Fitting an antibody Fv to an ascorbate-specific EIIA protein

The starting design was an antibody Fv seated against several helices and the neighbouring loops of the ascorbate-specific PTS system EIIA component from Faecalicoccus. All structures and outcomes here were computed rather than measured, so every effect on binding is a prediction.

Target sequence: MGDCLFDSNTIQVMDHIDSLSEGIELGAKLLLDNGYTESSYSAALLRNFEEYGSKFMVSPFIILPHARPEQGVLKSGISIILLQQSFYYRECNEPIRLIVILAAQDSKTHLRYLKTLSEIFMNEQKLKRILSSHTKEQLYMELTDC

Starting design: VH: QVQLQESGPGLVKPSETLSLTCTVSGFFIISAPLHWVRQAPGKGLEWLGVILLFGYAVYNTPFTSRLTISVDTSKNQFSLKLSSVTAADTAVYYCARSEPDEDFHWGQGTLVTVSS VL: EIVLTQSPDFQSVTPKEKVTITCRASQSVGSSLHWYQQKPDQSPKLLIKHASTLESGIPSRFSGSGSGTDFTLTINSLEAEDAATYYCQQDRSPRLTFGQGTKLEIK

With each chain numbered sequentially, heavy-chain F54 lay in a largely hydrophobic patch formed by target V58, S59, I62, L117, S118 and F121. Heavy-chain L52 and L53 also leaned on target V58, while heavy-chain F28 and I30 rested along the target helix running through L111 and S118. In a more polar region, heavy-chain P100 and D101 met target Y52, and light-chain D91 formed a salt bridge with target K55.

The first trial, heavy-chain F28→E/D101→M, was predicted to bind better than the start. The aspartate had touched only target Y52, whereas the longer, uncharged methionine also reached H66 and A67, and its backbone hydrogen-bonded to R68. The glutamate kept the phenylalanine's contact with target L111 but gave up K115. Elsewhere, heavy-chain I30 and L53 gained packing, while heavy-chain Y56 and P100 lost hydrogen bonds. Neither swap could be credited alone, and the design carrying both became the incumbent.

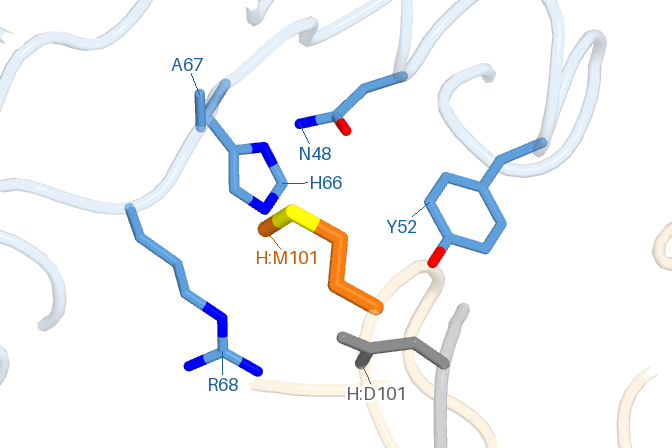
Heavy-chain D101→M beside target Y52, H66, A67 and R68, with the old side chain gray, the new one orange and target residues blue. In every panel, a dashed line is a polar contact in that particular model; the discussion ignores those that don't recur across predictions.

With heavy-chain F104→Y, predicted affinity stayed about the same. Neither ring made lasting contact with the target, so the added hydroxyl apparently had no partner there. The swap was set aside.

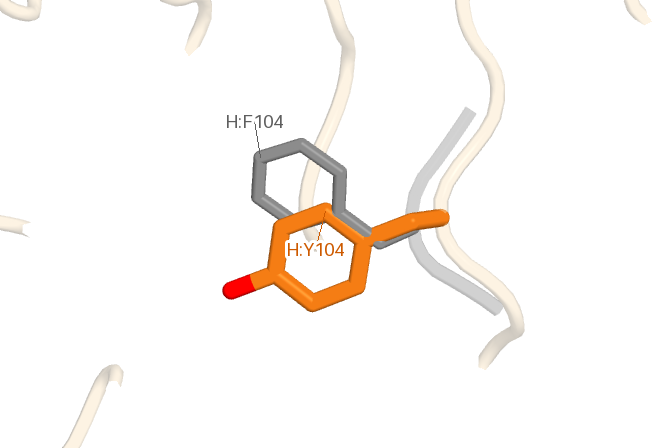
Heavy-chain F104→Y, with no target residue near enough to be drawn.

The third trial, heavy-chain Y56→F/light-chain R92→Y, ranked about level with the incumbent. The phenylalanine stayed on target P60 and added S59. The arginine had hydrogen-bonded to the backbone of target E50 and E51 and formed a salt bridge with E91, whereas the tyrosine simply rested against target R90. A new salt bridge between heavy-chain E102 and target R68 may have helped offset those losses. Neither swap was kept.

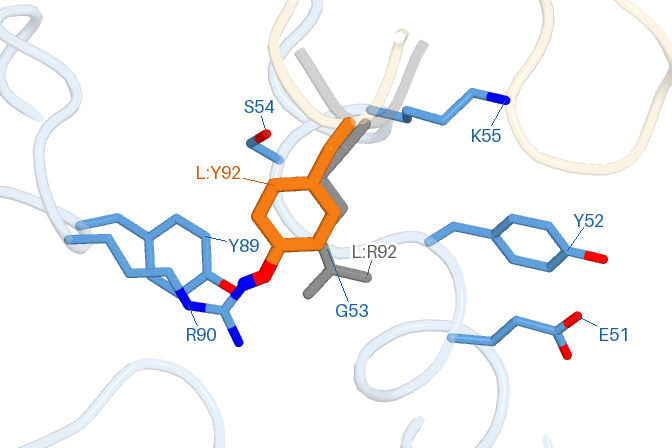
Light-chain R92→Y with target E51, Y52, S54 and R90.

Heavy-chain V58→I/light-chain S93→T scored above the incumbent. Each side chain grew by one carbon. The isoleucine grazed target M57, where the valine had made no stable contact, and the threonine brushed target E91 as well as the serine's neighbour, S54. The salt bridge from heavy-chain E102 to target R68 appeared here too, but it had accompanied no gain in the previous trial, so the contacts explained little. Both swaps were carried forward.

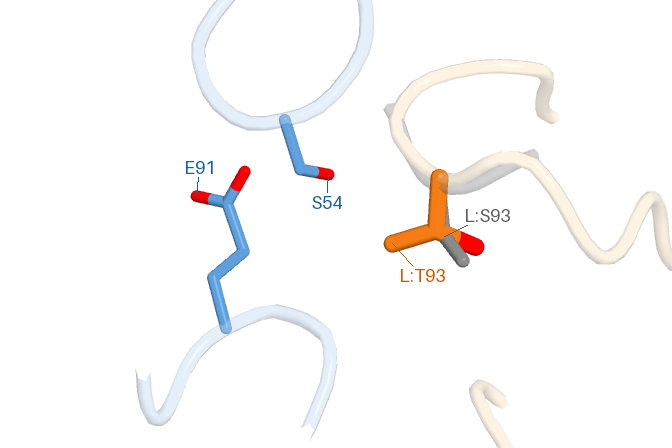
Light-chain S93→T near target S54 and E91.

The fifth trial combined heavy-chain E28→M/F54→W/E99→L and left predicted affinity essentially unchanged. Methionine lay against target L111 as glutamate had. The bulkier tryptophan reached target M122 but lost S59 and I62. At heavy-chain position 99, faint contacts with target K55 and H66 gave way to a hydrogen bond from the leucine's backbone to K55, while the salt bridge to target R68 disappeared. Gains and losses may have cancelled, and the incumbent stayed.

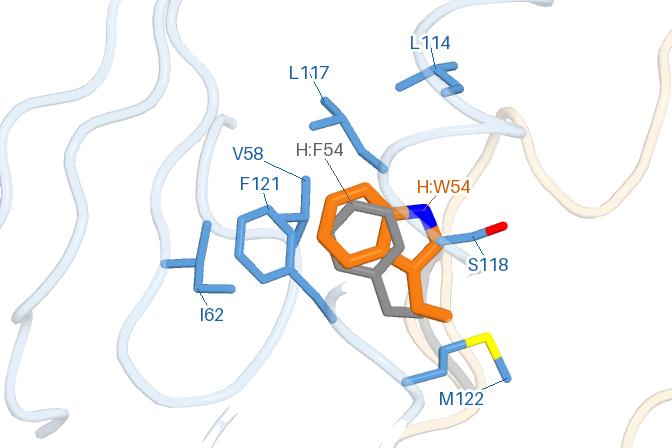
Heavy-chain F54→W among target V58, I62, L117, F121 and M122.

Light-chain R92→K gave a poorer predicted binder. Lysine preserved the positive charge, the packing against target E91 and the main-chain hydrogen bond to S54. However, it lost the salt bridge with E91, the contact with Y52 and the bonds to the target backbone at E50, E51 and K55. Charge alone seemed insufficient, perhaps because arginine's broad guanidinium group can engage several acceptors at once. Tyrosine had been tolerated here, though with different contacts and a companion swap. Arginine was retained.

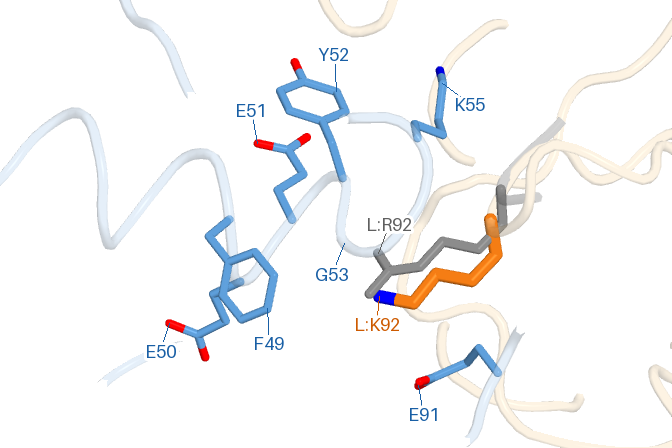
Light-chain R92→K with target E50, E51, Y52, K55 and E91.

In the seventh trial, light-chain D91→Q scored about the same as the incumbent. The neutral glutamine barely reached target K55, with which the aspartate had formed a salt bridge, and the bridge to target R68 was also lost. Light-chain P94 gained packing against target S54. These ion pairs may have contributed little overall, as is common where water competes for the charges. The swap was dropped.

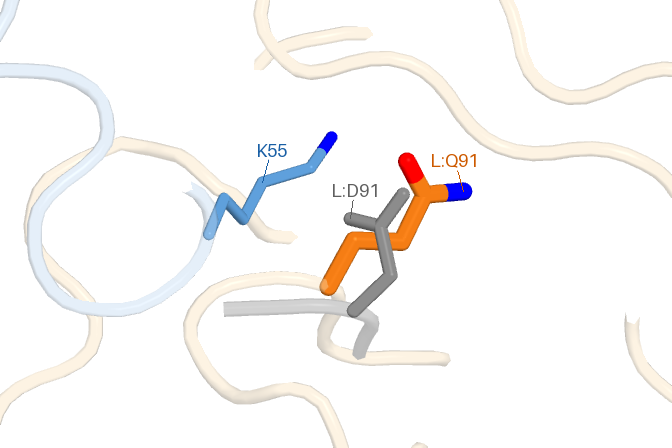
Light-chain D91→Q next to target K55.

Light-chain P94→L made no appreciable difference to predicted binding. Proline had only skimmed target S54, M57 and C92, while leucine settled against S54, K55 and M57. Heavy-chain M101 gained contact with target N48, but light-chain R92 stopped packing against target E91. The closer fit brought no net benefit, and the incumbent stood.

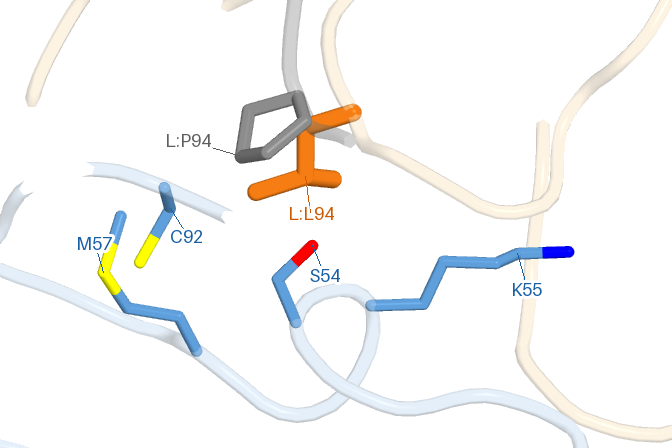
Light-chain P94→L with target S54, K55, M57 and C92.

The ninth trial, heavy-chain P33→Q, ranked higher. Proline had made no persistent contact, but the glutamine side chain hydrogen-bonded to the backbone of target S54, K55 and M57. An amide can both donate and accept hydrogen bonds, which probably suited this accessible stretch of main chain. Heavy-chain F54 also gained a backbone-to-backbone bond with target V58, and heavy-chain M101 and light-chain D91 added packing. Since this swap came alone, the gain could be assigned to it, and it joined the incumbent.

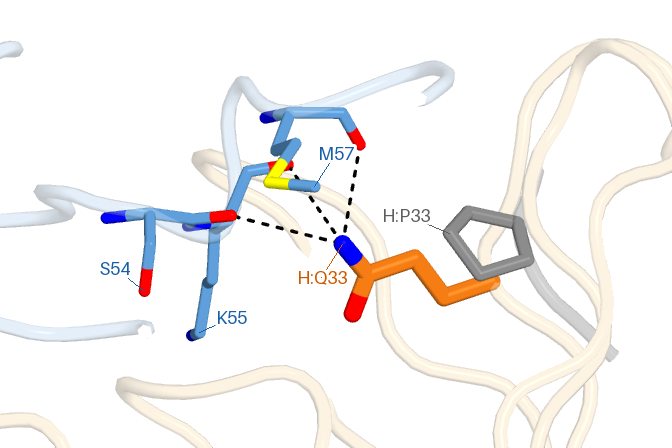
Heavy-chain P33→Q beside target S54, K55 and M57.

For heavy-chain L53→P/heavy-chain F104→Y/light-chain P94→L, predicted affinity was higher. The new proline kept the contact with target V58, and the tyrosine lay against target K55, which the phenylalanine had not engaged. The light-chain leucine replaced faint contacts with packing on target C92 and a backbone-to-backbone bond to E91, possibly helped by the amide hydrogen that proline lacks. Heavy-chain I30 gained target S118, and heavy-chain Q33 traded its bond to target K55 for packing.

The tyrosine and leucine swaps had each been neutral alone in earlier designs. The gain could therefore have come from the new proline, the combination or the changed surroundings. All three swaps were kept.

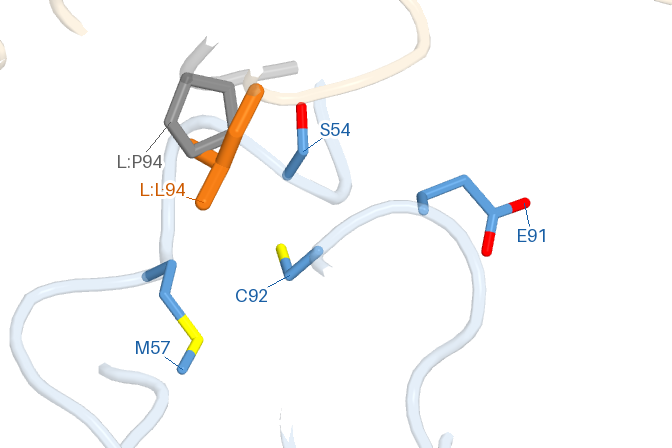
Light-chain P94→L with target S54, M57, E91 and C92.

Heavy-chain Y104→W was predicted to bind about as well as the incumbent. The larger ring only grazed target K55, against which tyrosine had packed, but heavy-chain S98 gained a hydrogen bond to that lysine, perhaps in compensation. Tyrosine remained.

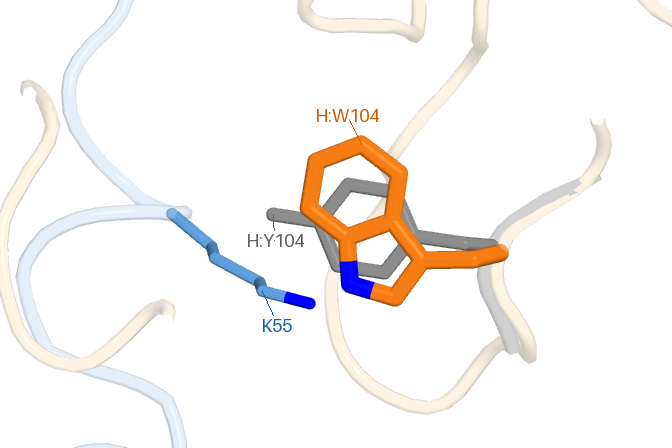
Heavy-chain Y104→W near target K55.

The twelfth trial, light-chain L94→Y, scored below the incumbent. Tyrosine kept target C92, added M57 and hydrogen-bonded to target E94, while its backbone bonded to S54. The leucine's backbone bond to target E91 was lost. The larger ring may have pushed the loop into a less favorable position despite its extra contacts, and the swap was discarded.

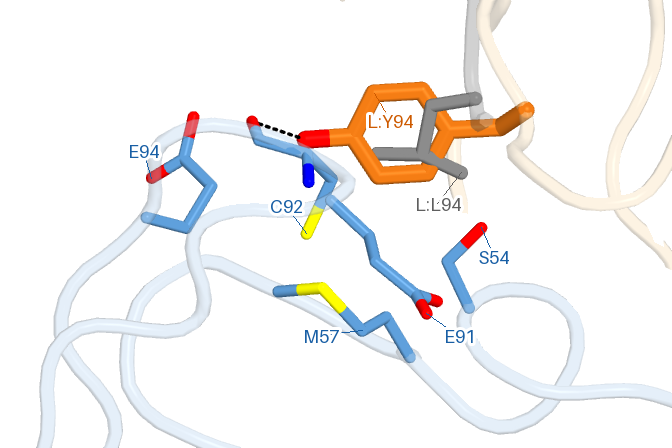
Light-chain L94→Y among target S54, M57, E91, C92 and E94.

Heavy-chain F54→Y produced a comparable predicted binder. The ring kept its neighbours apart from target S59, and the hydroxyl bonded to the backbone of target L114 and S118, while heavy-chain I30 lost contact with L114. The new bonds may only have repaid the cost of removing a hydroxyl from water. Phenylalanine stayed.

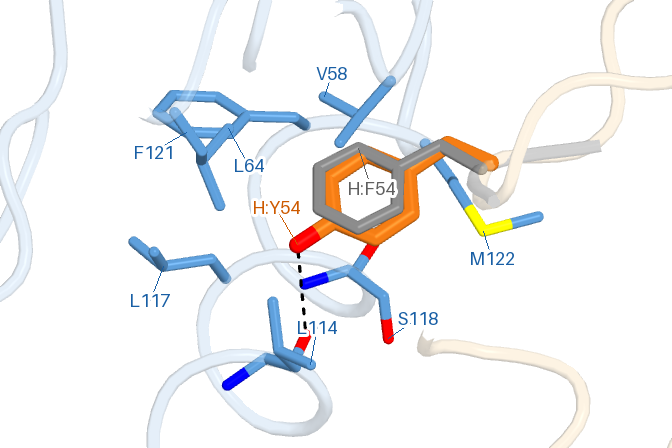
Heavy-chain F54→Y with target V58, L114, L117, S118, F121 and M122.

Heavy-chain M101→E ranked roughly even with the incumbent. Glutamate gave up methionine's packing against target H66 and A67 but added a hydrogen bond to N48 and a salt bridge with R68. Both residues touched target Y52 and bonded to R68 through their backbone. Because the shorter starting aspartate had met only Y52, reach may have mattered more than charge here. Methionine was retained.

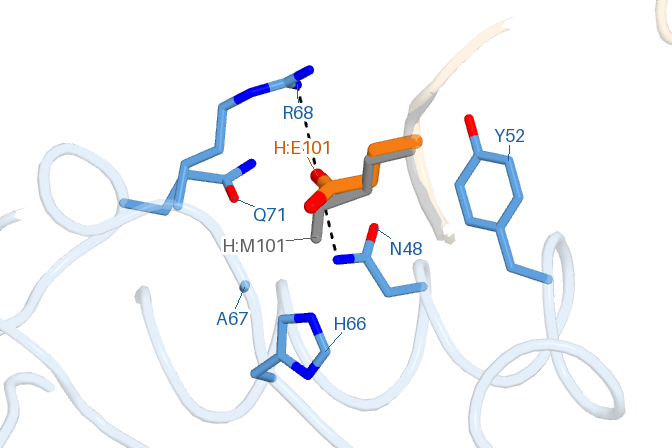
Heavy-chain M101→E beside target N48, Y52, H66, A67 and R68.

The best design overall came from the tenth trial and was predicted to bind far better than the start, with a confidently modelled interface. It carried heavy-chain F28→E/P33→Q/L53→P/V58→I/D101→M/F104→Y and light-chain S93→T/P94→L.

Final design: VH: QVQLQESGPGLVKPSETLSLTCTVSGFEIISAQLHWVRQAPGKGLEWLGVILPFGYAIYNTPFTSRLTISVDTSKNQFSLKLSSVTAADTAVYYCARSEPMEDYHWGQGTLVTVSS VL: EIVLTQSPDFQSVTPKEKVTITCRASQSVGSSLHWYQQKPDQSPKLLIKHASTLESGIPSRFSGSGSGTDFTLTINSLEAEDAATYYCQQDRTLRLTFGQGTKLEIK

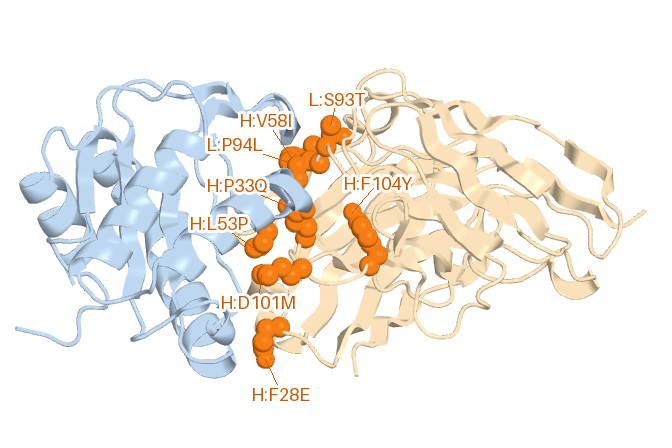
The whole final complex, with the target pale blue, the binder pale orange and the side chains that differ from the start shown as orange spheres.

Against this target, the predictions favored a binder that combined hydrophobic packing with hydrogen bonds to the target's backbone. An aromatic ring at heavy-chain 54 covered the patch around target V58, L117 and F121, and phenylalanine was enough. Glutamine at heavy-chain 33, bonded to the main chain of target S54 and M57, was the clearest individual gain. A long side chain at heavy-chain 101, either methionine or glutamate, spanned target Y52 and R68, and tyrosine or tryptophan served at heavy-chain 104 near target K55.

On the light chain, the predictions favored arginine at 92 and leucine at 94, holding the surface around target E91 and C92. The swaps to avoid were lysine at the former and tyrosine at the latter. Larger rings and additional salt bridges did not reliably raise predicted affinity, so each new contact had to be weighed against those it displaced.